Engineer: What surface of the target does this antibody Fv cover?

Analyst: A patch of strands, with neighboring helices and loops, on an archaeal RelE/ParE family toxin from a type II toxin-antitoxin system. It mixes hydrophobic, acidic and basic side chains. Every structure and binding effect here is a model's prediction, plausible at best, and none is measured.

Engineer: The target sequence is MYEIIFSRKAAKFISGLPKKYREKIKNILENLRENPYAYPYKKIKGEVNVYRIRIGRYRLLYEVDKKNGRIIVLKIDKRERVYE

The starting Fv, numbered sequentially along each chain, is VH: EVQLQESGPSLVKPSQTLSLTCSVTGDSITSKYWSWIRKFPGNKLEYMGYIDKSGGTYYHPSLKSRISITRDTSKNQYYLQLNSVTTEDTATYYCARQSLDYWGQGTSVTVSS VL: DIVLTQSPATLSVTPGDSVSLSCRASQSVRLKLHWYQQKSHESPRLLIKYASTRASGIPSRFSGSGSGTDFTLSINSVETEDFGMYFCQQSKSDTETFGGGTKLEIK

A model of the two together, with the target as the first chain:
Amino acid sequence: MYEIIFSRKAAKFISGLPKKYREKIKNILENLRENPYAYPYKKIKGEVNVYRIRIGRYRLLYEVDKKNGRIIVLKIDKRERVYE
Amino acid sequence: EVQLQESGPSLVKPSQTLSLTCSVTGDSITSKYWSWIRKFPGNKLEYMGYIDKSGGTYYHPSLKSRISITRDTSKNQYYLQLNSVTTEDTATYYCARQSLDYWGQGTSVTVSS
Amino acid sequence: DIVLTQSPATLSVTPGDSVSLSCRASQSVRLKLHWYQQKSHESPRLLIKYASTRASGIPSRFSGSGSGTDFTLSINSVETEDFGMYFCQQSKSDTETFGGGTKLEIK
Repeated sequence: MYEIIFSRKAAKFISGLPKKYREKIKNILENLRENPYAYPYKKIKGEVNVYRIRIGRYRLLYEVDKKNGRIIVLKIDKRERVYE
Repeated sequence: EVQLQESGPSLVKPSQTLSLTCSVTGDSITSKYWSWIRKFPGNKLEYMGYIDKSGGTYYHPSLKSRISITRDTSKNQYYLQLNSVTTEDTATYYCARQSLDYWGQGTSVTVSS
Repeated sequence: DIVLTQSPATLSVTPGDSVSLSCRASQSVRLKLHWYQQKSHESPRLLIKYASTRASGIPSRFSGSGSGTDFTLSINSVETEDFGMYFCQQSKSDTETFGGGTKLEIK
């Protein structure tokens, strides 16, 4: 089971979301801990092990660190690109 | 509680092979990646390589021709072999768990005539 | 190799001072930058993982910031047990590298 690591930007963005979306993101992240590939993801061009998924109106950018057993939540964005 | 302990000779002659053992307790060596790191005089740290969950290895390119990392899963141990050592291989050698969250105590190795 | 450059090489401070240590990477490591403390005759101790996440048991006076190429370790109100060497380390590449270290010493 993977450990979830948040960037400061991602943590701040999540804390400002409506309760309904915060709970939805929490559930998605718990499922990602068991299977980082559980959701329809897109790979980020030019990056290895960096993926993007849609959560309603939001996009979540995360990195899978298989060696260390970590999922790093890099960014969450509504209308802006979530690329590095 | 995860514990790692290095063992091996403290003195090795030039051109010989340095052989070190890391003994692991509190975790299985098949469940994680396991690394070797060394610290030279003057506080310079060098990541040497790792052995993964299935026994595959990665080596630092500068060491690739003379390094070998192996394991014995029945003893819960993994090993470092460094061939053709010179005085420049004098260092403290550490074993560490995958995310470098647990380290051994370190073993000092001097390469000298 | 991804080169990590730490500055300053030495910080001389009095207990109670607050300090910042710098680590710069030669190319982006995103968030895969970690901080270690090593005291005399001890093994390195993980302080901060992934730029800003404190490792288990690390006091809140230690904090990390940055992403990409520029990273900072901050120590608020240095305590006597904090003196020693501090290293940054990147894990973006399998060829992992360490910075040259910053020595934190009593003034």

What does heavy-chain Lys53Asp do?

Analyst: Predicted affinity falls sharply. This CDR-H2 lysine has no steady target contact, yet with aspartate the complex cannot be placed reliably. The contacts do not explain why, and the starting design remains the current lead.

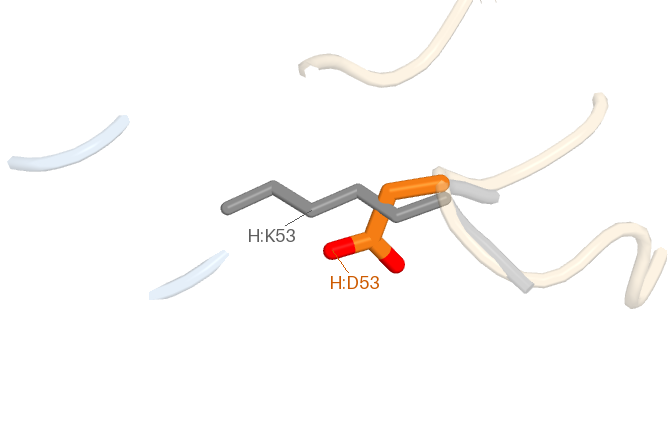
Heavy-chain Lys53Asp has no target residue near enough to draw; close-ups show old side chains in gray, new ones in orange and target residues in blue. These views use one predicted model apiece and draw its polar contacts as dashes; only those that persist from model to model count as bonds in the text.

Engineer: And light-chain Ser91Tyr?

Analyst: The calculation strongly disfavors it. The CDR-L3 serine only grazes target Asn68, and the mutant has no dependable binding position. Tyrosine may be too large for the space, so serine stays.

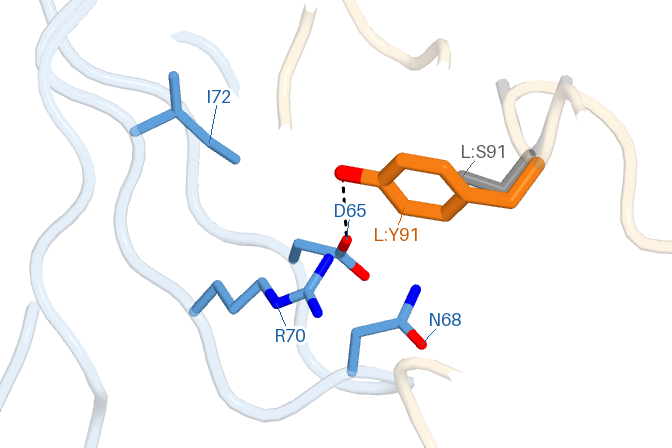
Light-chain Ser91Tyr is shown with target Asp65, Asn68, Arg70 and Ile72.

Engineer: What about heavy-chain Gln98His and Ser99Pro with light-chain Ser91His?

Analyst: Predicted affinity rises, and this becomes the current lead. In CDR-H3, Gln98 merely rests against target Asn68, whereas His98 hydrogen-bonds to it and packs against target Lys67. Pro99 keeps serine's packing on Asn68 but loses the backbone hydrogen bond. Light-chain His91 hydrogen-bonds to target Asp65 and Asn68, while light-chain Lys32 loses its salt bridge to Asp65. Histidine can donate or accept hydrogen bonds, which may suit this polar patch, but no single replacement can be credited.

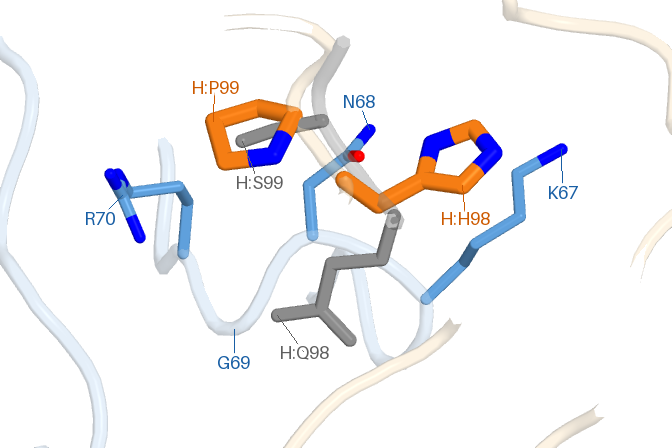
Heavy-chain Gln98His and Ser99Pro are shown with target Lys67, Asn68, Gly69 and Arg70.

Engineer: How does heavy-chain His98Asn fare alongside light-chain Ser52Asn and His91Ser?

Analyst: The mutant is disfavored by the calculation and set aside. Asn98 keeps the histidine's contacts. Asn52 in CDR-L2 only brushes target Phe6, Ser7 and Arg8, where serine packs against Arg8. Ser91 gives up the hydrogen bonds to target Asp65 and Asn68, although light-chain Lys32 regains its bridge. The looser light-chain contacts may be responsible, but the effects cannot be separated.

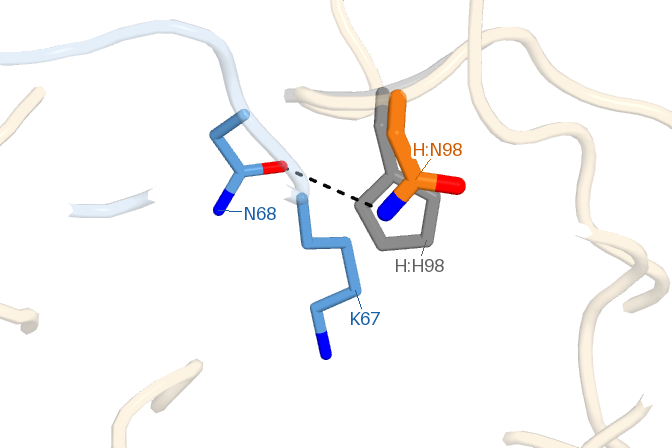
Heavy-chain His98Asn is shown with target Lys67 and Asn68.

Engineer: What happens with light-chain Tyr50Asp?

Analyst: Predicted affinity drops steeply, so the current lead stands. This CDR-L2 tyrosine lies against target Ile5, Arg70 and Ile72 and hydrogen-bonds to Asp65. Aspartate trades all that for a salt bridge to Arg70, and light-chain Lys32 again pairs with Asp65. A charge is probably a poor substitute for nonpolar cover over the isoleucines.

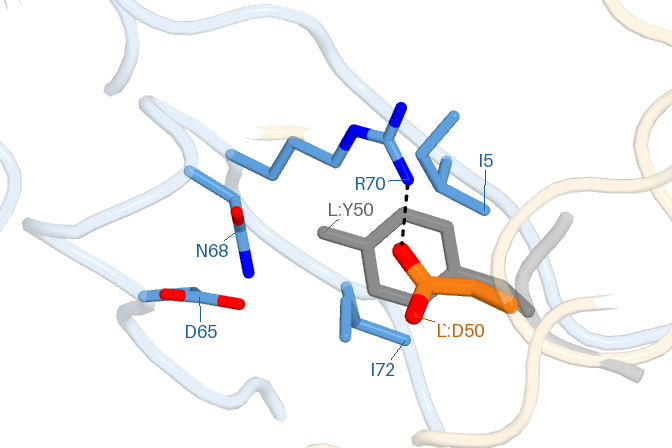
Light-chain Tyr50Asp is shown with target Ile5, Asp65, Asn68, Arg70 and Ile72.

Engineer: And heavy-chain Pro99Asp?

Analyst: It is heavily disfavored by the calculation, and proline stays. Packing on target Asn68 gives way to a salt bridge with Arg70. The light chain gains bonds from Tyr50 to Arg70 and Lys32 to Asp65, but its Ser52 and Gly64 release target Arg8, and His91 releases Asp65. The new pairing seems to come at the expense of the wider fit.

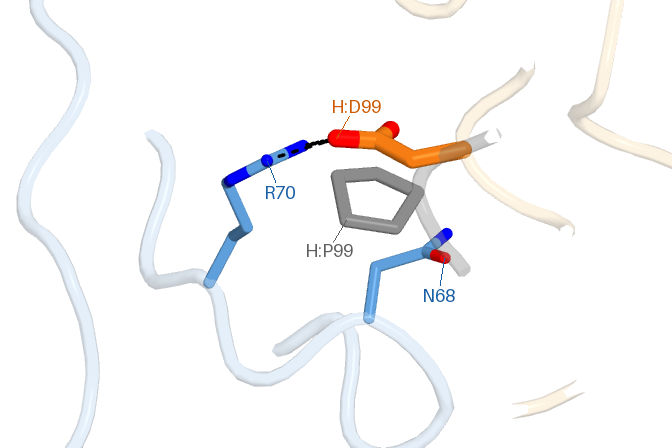
Heavy-chain Pro99Asp is shown with target Asn68 and Arg70.

Engineer: What if heavy-chain Tyr50Leu joins light-chain Arg30Thr and Tyr50Val?

Analyst: Predicted affinity falls a long way, and the mutant is dropped. In the current lead, heavy-chain Tyr50 in CDR-H2 packs against target Lys67, light-chain Arg30 in CDR-L1 bridges Glu47 and Glu63, and light-chain Tyr50 covers the isoleucines. With all of them changed, no trustworthy pose emerges, and no individual replacement can be blamed.

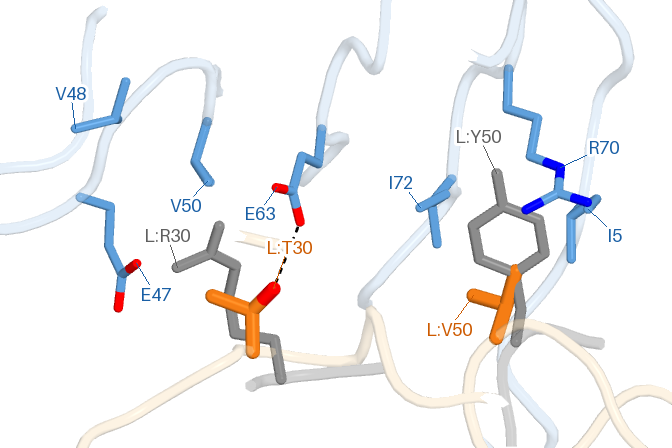
Light-chain Tyr50Val and Arg30Thr are shown with target Ile5, Glu47, Val48, Val50, Glu63, Arg70 and Ile72.

Engineer: How about heavy-chain Tyr33Arg with light-chain Lys49Asn and Tyr50Gln?

Analyst: The calculation disfavors this by a wide margin, leaving the current lead unchanged. Asn49 removes a framework positive charge near target Arg70, but Arg33 in CDR-H1 introduces one where tyrosine packs against target Lys67, and Gln50 puts a polar group where tyrosine covers the isoleucines. Repulsion or lost packing could matter, though the pose is too uncertain to tell.

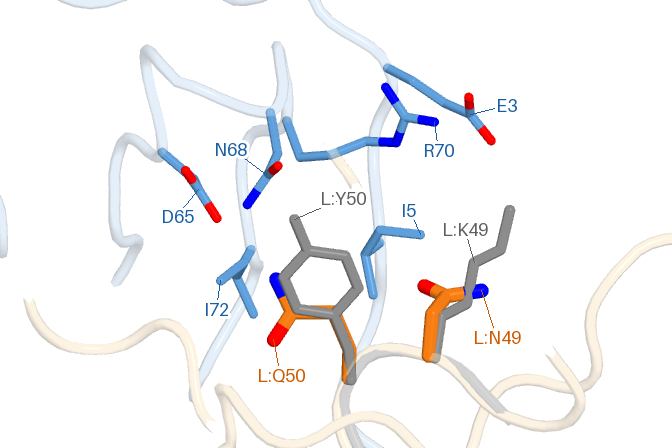
Light-chain Tyr50Gln and Lys49Asn are overlaid on the earlier design's pose, with target Glu3, Ile5, Asp65, Asn68, Arg70 and Ile72.

Engineer: What does light-chain Tyr50Phe do?

Analyst: Predicted affinity falls, and tyrosine is kept. Phenylalanine preserves the packing and also touches target Asp65 and Asn68, but cannot hydrogen-bond to Asp65. Elsewhere in the light chain, Lys32 regains its bridge, Arg30 shifts from target Val50 to Leu74, and Ser52 leaves Arg8. A ring left beside polar residues without its hydroxyl may fit less well.

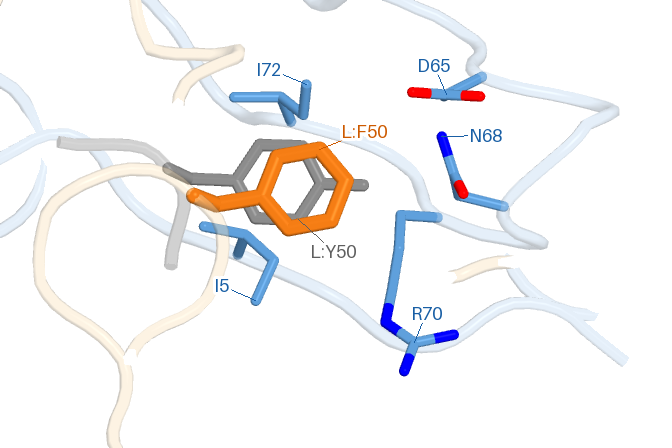
Light-chain Tyr50Phe is shown with target Ile5, Asp65, Asn68, Arg70 and Ile72.

Engineer: And light-chain Glu96Gln?

Analyst: That is strongly disfavored by the calculation, so glutamate stays. In CDR-L3 it forms a salt bridge with target Lys67, which glutamine hardly reaches. The side chains are similar in size, suggesting that the negative charge is what counts.

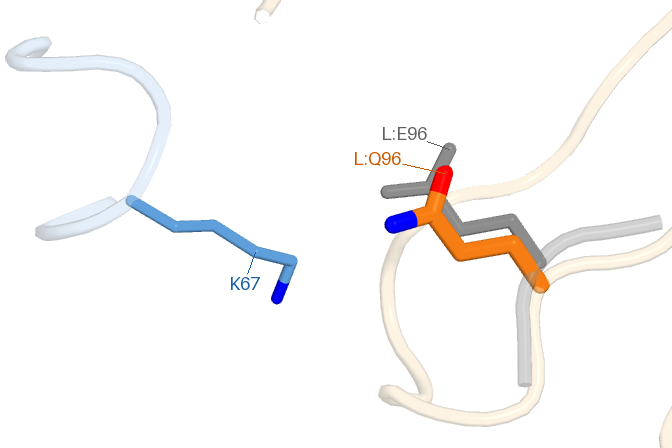
Light-chain Glu96Gln is shown with target Lys67.

Engineer: What about light-chain Ser52Gln?

Analyst: The calculation favors it, making it the current lead. Serine only packs against target Arg8. Glutamine keeps that contact and adds hydrogen bonding that involves both its own backbone and that of Arg8. Its longer reach may help, since the shorter asparagine barely meets Arg8 in the earlier combined mutant.

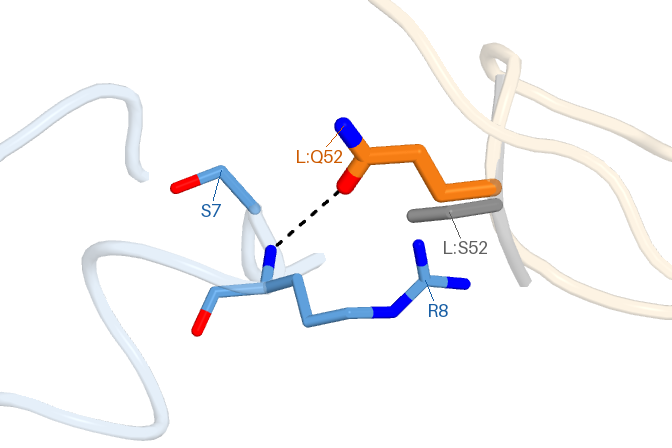
Light-chain Ser52Gln is shown with target Ser7 and Arg8.

Engineer: How does light-chain Arg30Gly fare?

Analyst: Predicted affinity falls, and arginine is retained. It bridges target Glu47 and Glu63 and packs against Val50, while glycine makes no lasting contact. Light-chain Lys92 takes over the glutamates, which may cushion the loss.

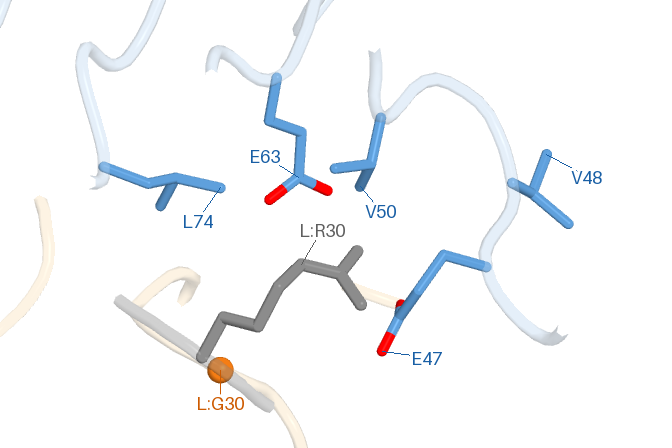
Light-chain Arg30Gly is shown with target Glu47, Val48, Val50, Glu63 and Leu74.

Engineer: And light-chain Tyr50Val on its own?

Analyst: Predicted affinity rises, and this mutant takes over as the current lead. Valine still packs against target Ile5, Arg70 and Ile72, without tyrosine's hydrogen bond to Asp65. Light-chain His91 loses its hydrogen bonds, but light-chain Lys32 bridges Asp65, light-chain His34 hydrogen-bonds to Arg70, and heavy-chain Pro99 packs against Arg70. Unlike aspartate or phenylalanine, valine is both nonpolar and compact, so it may cover the isoleucines while letting neighbors close in. Its earlier appearance, among other replacements and before Gln52, is a poor guide to its effect here.

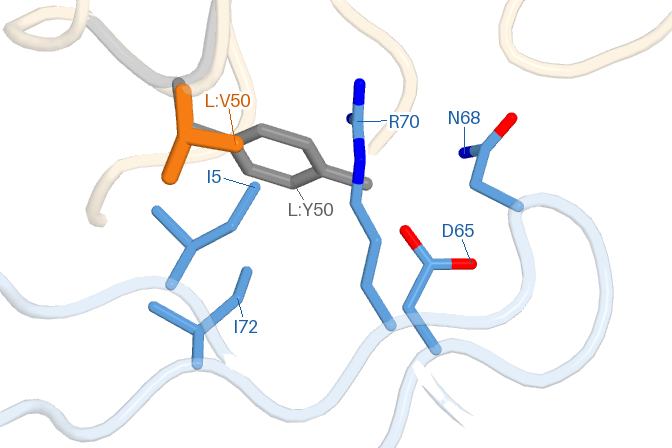
Light-chain Tyr50Val is shown with target Ile5, Asp65, Asn68, Arg70 and Ile72.

Engineer: What happens with light-chain Arg30Tyr?

Analyst: The calculation disfavors it severely, so arginine stays. Tyrosine just skims target Glu47, and the salt bridges vanish. Light-chain Leu31 also loses packing on target Leu74, and light-chain Lys32 on Glu63 and Asp65. A bulky neutral ring may disturb the loop as well as removing its charge.

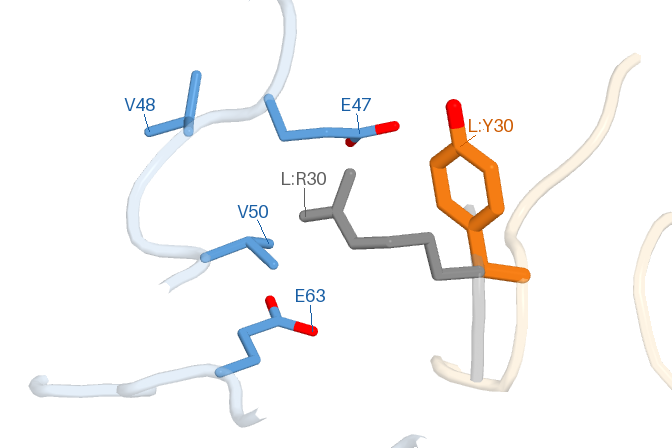
Light-chain Arg30Tyr is shown with target Glu47, Val48, Val50 and Glu63.

Engineer: And heavy-chain Pro99Ser with light-chain Lys32His and His34Glu?

Analyst: Predicted affinity falls sharply, and the current lead holds. Ser99 restores the backbone hydrogen bond to target Asn68 but leaves Arg70. In CDR-L1, Glu34 swaps a hydrogen bond to Arg70 for a salt bridge, while His32 hydrogen-bonds to Glu63 and loses lysine's bridges to Glu63 and Asp65 and its packing on Ile72. Heavy-chain His98 also loses its bond to Asn68. Removing positive charge beside the acids is a plausible cause, but is not isolated.

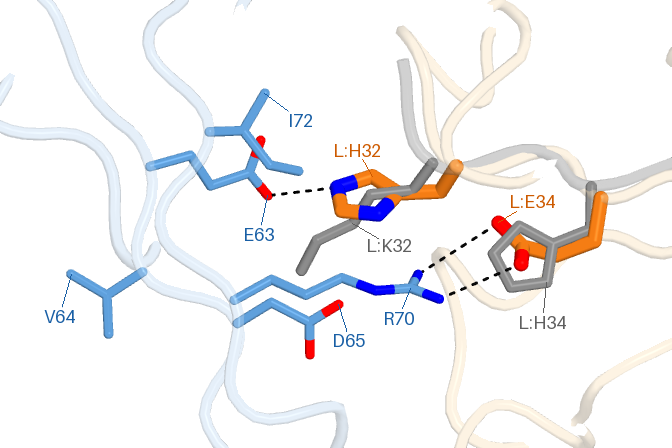
Light-chain Lys32His and His34Glu are shown with target Glu63, Val64, Asp65, Arg70 and Ile72.

Engineer: Which design comes out best overall?

Analyst: The one carrying heavy-chain Gln98His and Ser99Pro with light-chain Tyr50Val, Ser52Gln and Ser91His. The calculation favors it far above the start and models its interface confidently.

Its sequence is VH: EVQLQESGPSLVKPSQTLSLTCSVTGDSITSKYWSWIRKFPGNKLEYMGYIDKSGGTYYHPSLKSRISITRDTSKNQYYLQLNSVTTEDTATYYCARHPLDYWGQGTSVTVSS VL: DIVLTQSPATLSVTPGDSVSLSCRASQSVRLKLHWYQQKSHESPRLLIKVAQTRASGIPSRFSGSGSGTDFTLSINSVETEDFGMYFCQQHKSDTETFGGGTKLEIK

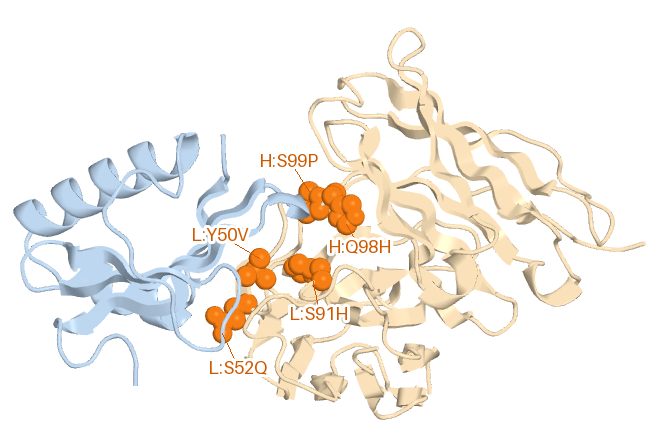
The final complex shows the target in pale blue, the binder in pale orange and side chains that differ from the start as orange spheres.

Engineer: So what does this target want from a binder?

Analyst: The predictions favor positive side chains at light-chain 30 and 32, facing target Glu47, Glu63 and Asp65. For target Lys67 they favor a negative charge at light-chain 96, supported by light-chain Asp94 and packing from heavy-chain Tyr33 and Tyr50. Target Ile5 and Ile72 suit a compact nonpolar residue at light-chain 50, and Arg8 suits a hydrogen-bonding glutamine at light-chain 52. Heavy-chain His98 and Pro99 cover target Asn68, though they are favored only as a set with light-chain His91.

The predictions argue against neutralizing those charges, putting tyrosine at light-chain 30 or 91, or placing aspartate at heavy-chain 53. They also discourage adding acids opposite target Arg70: every mutant that gains that salt bridge loses other contacts and is strongly disfavored.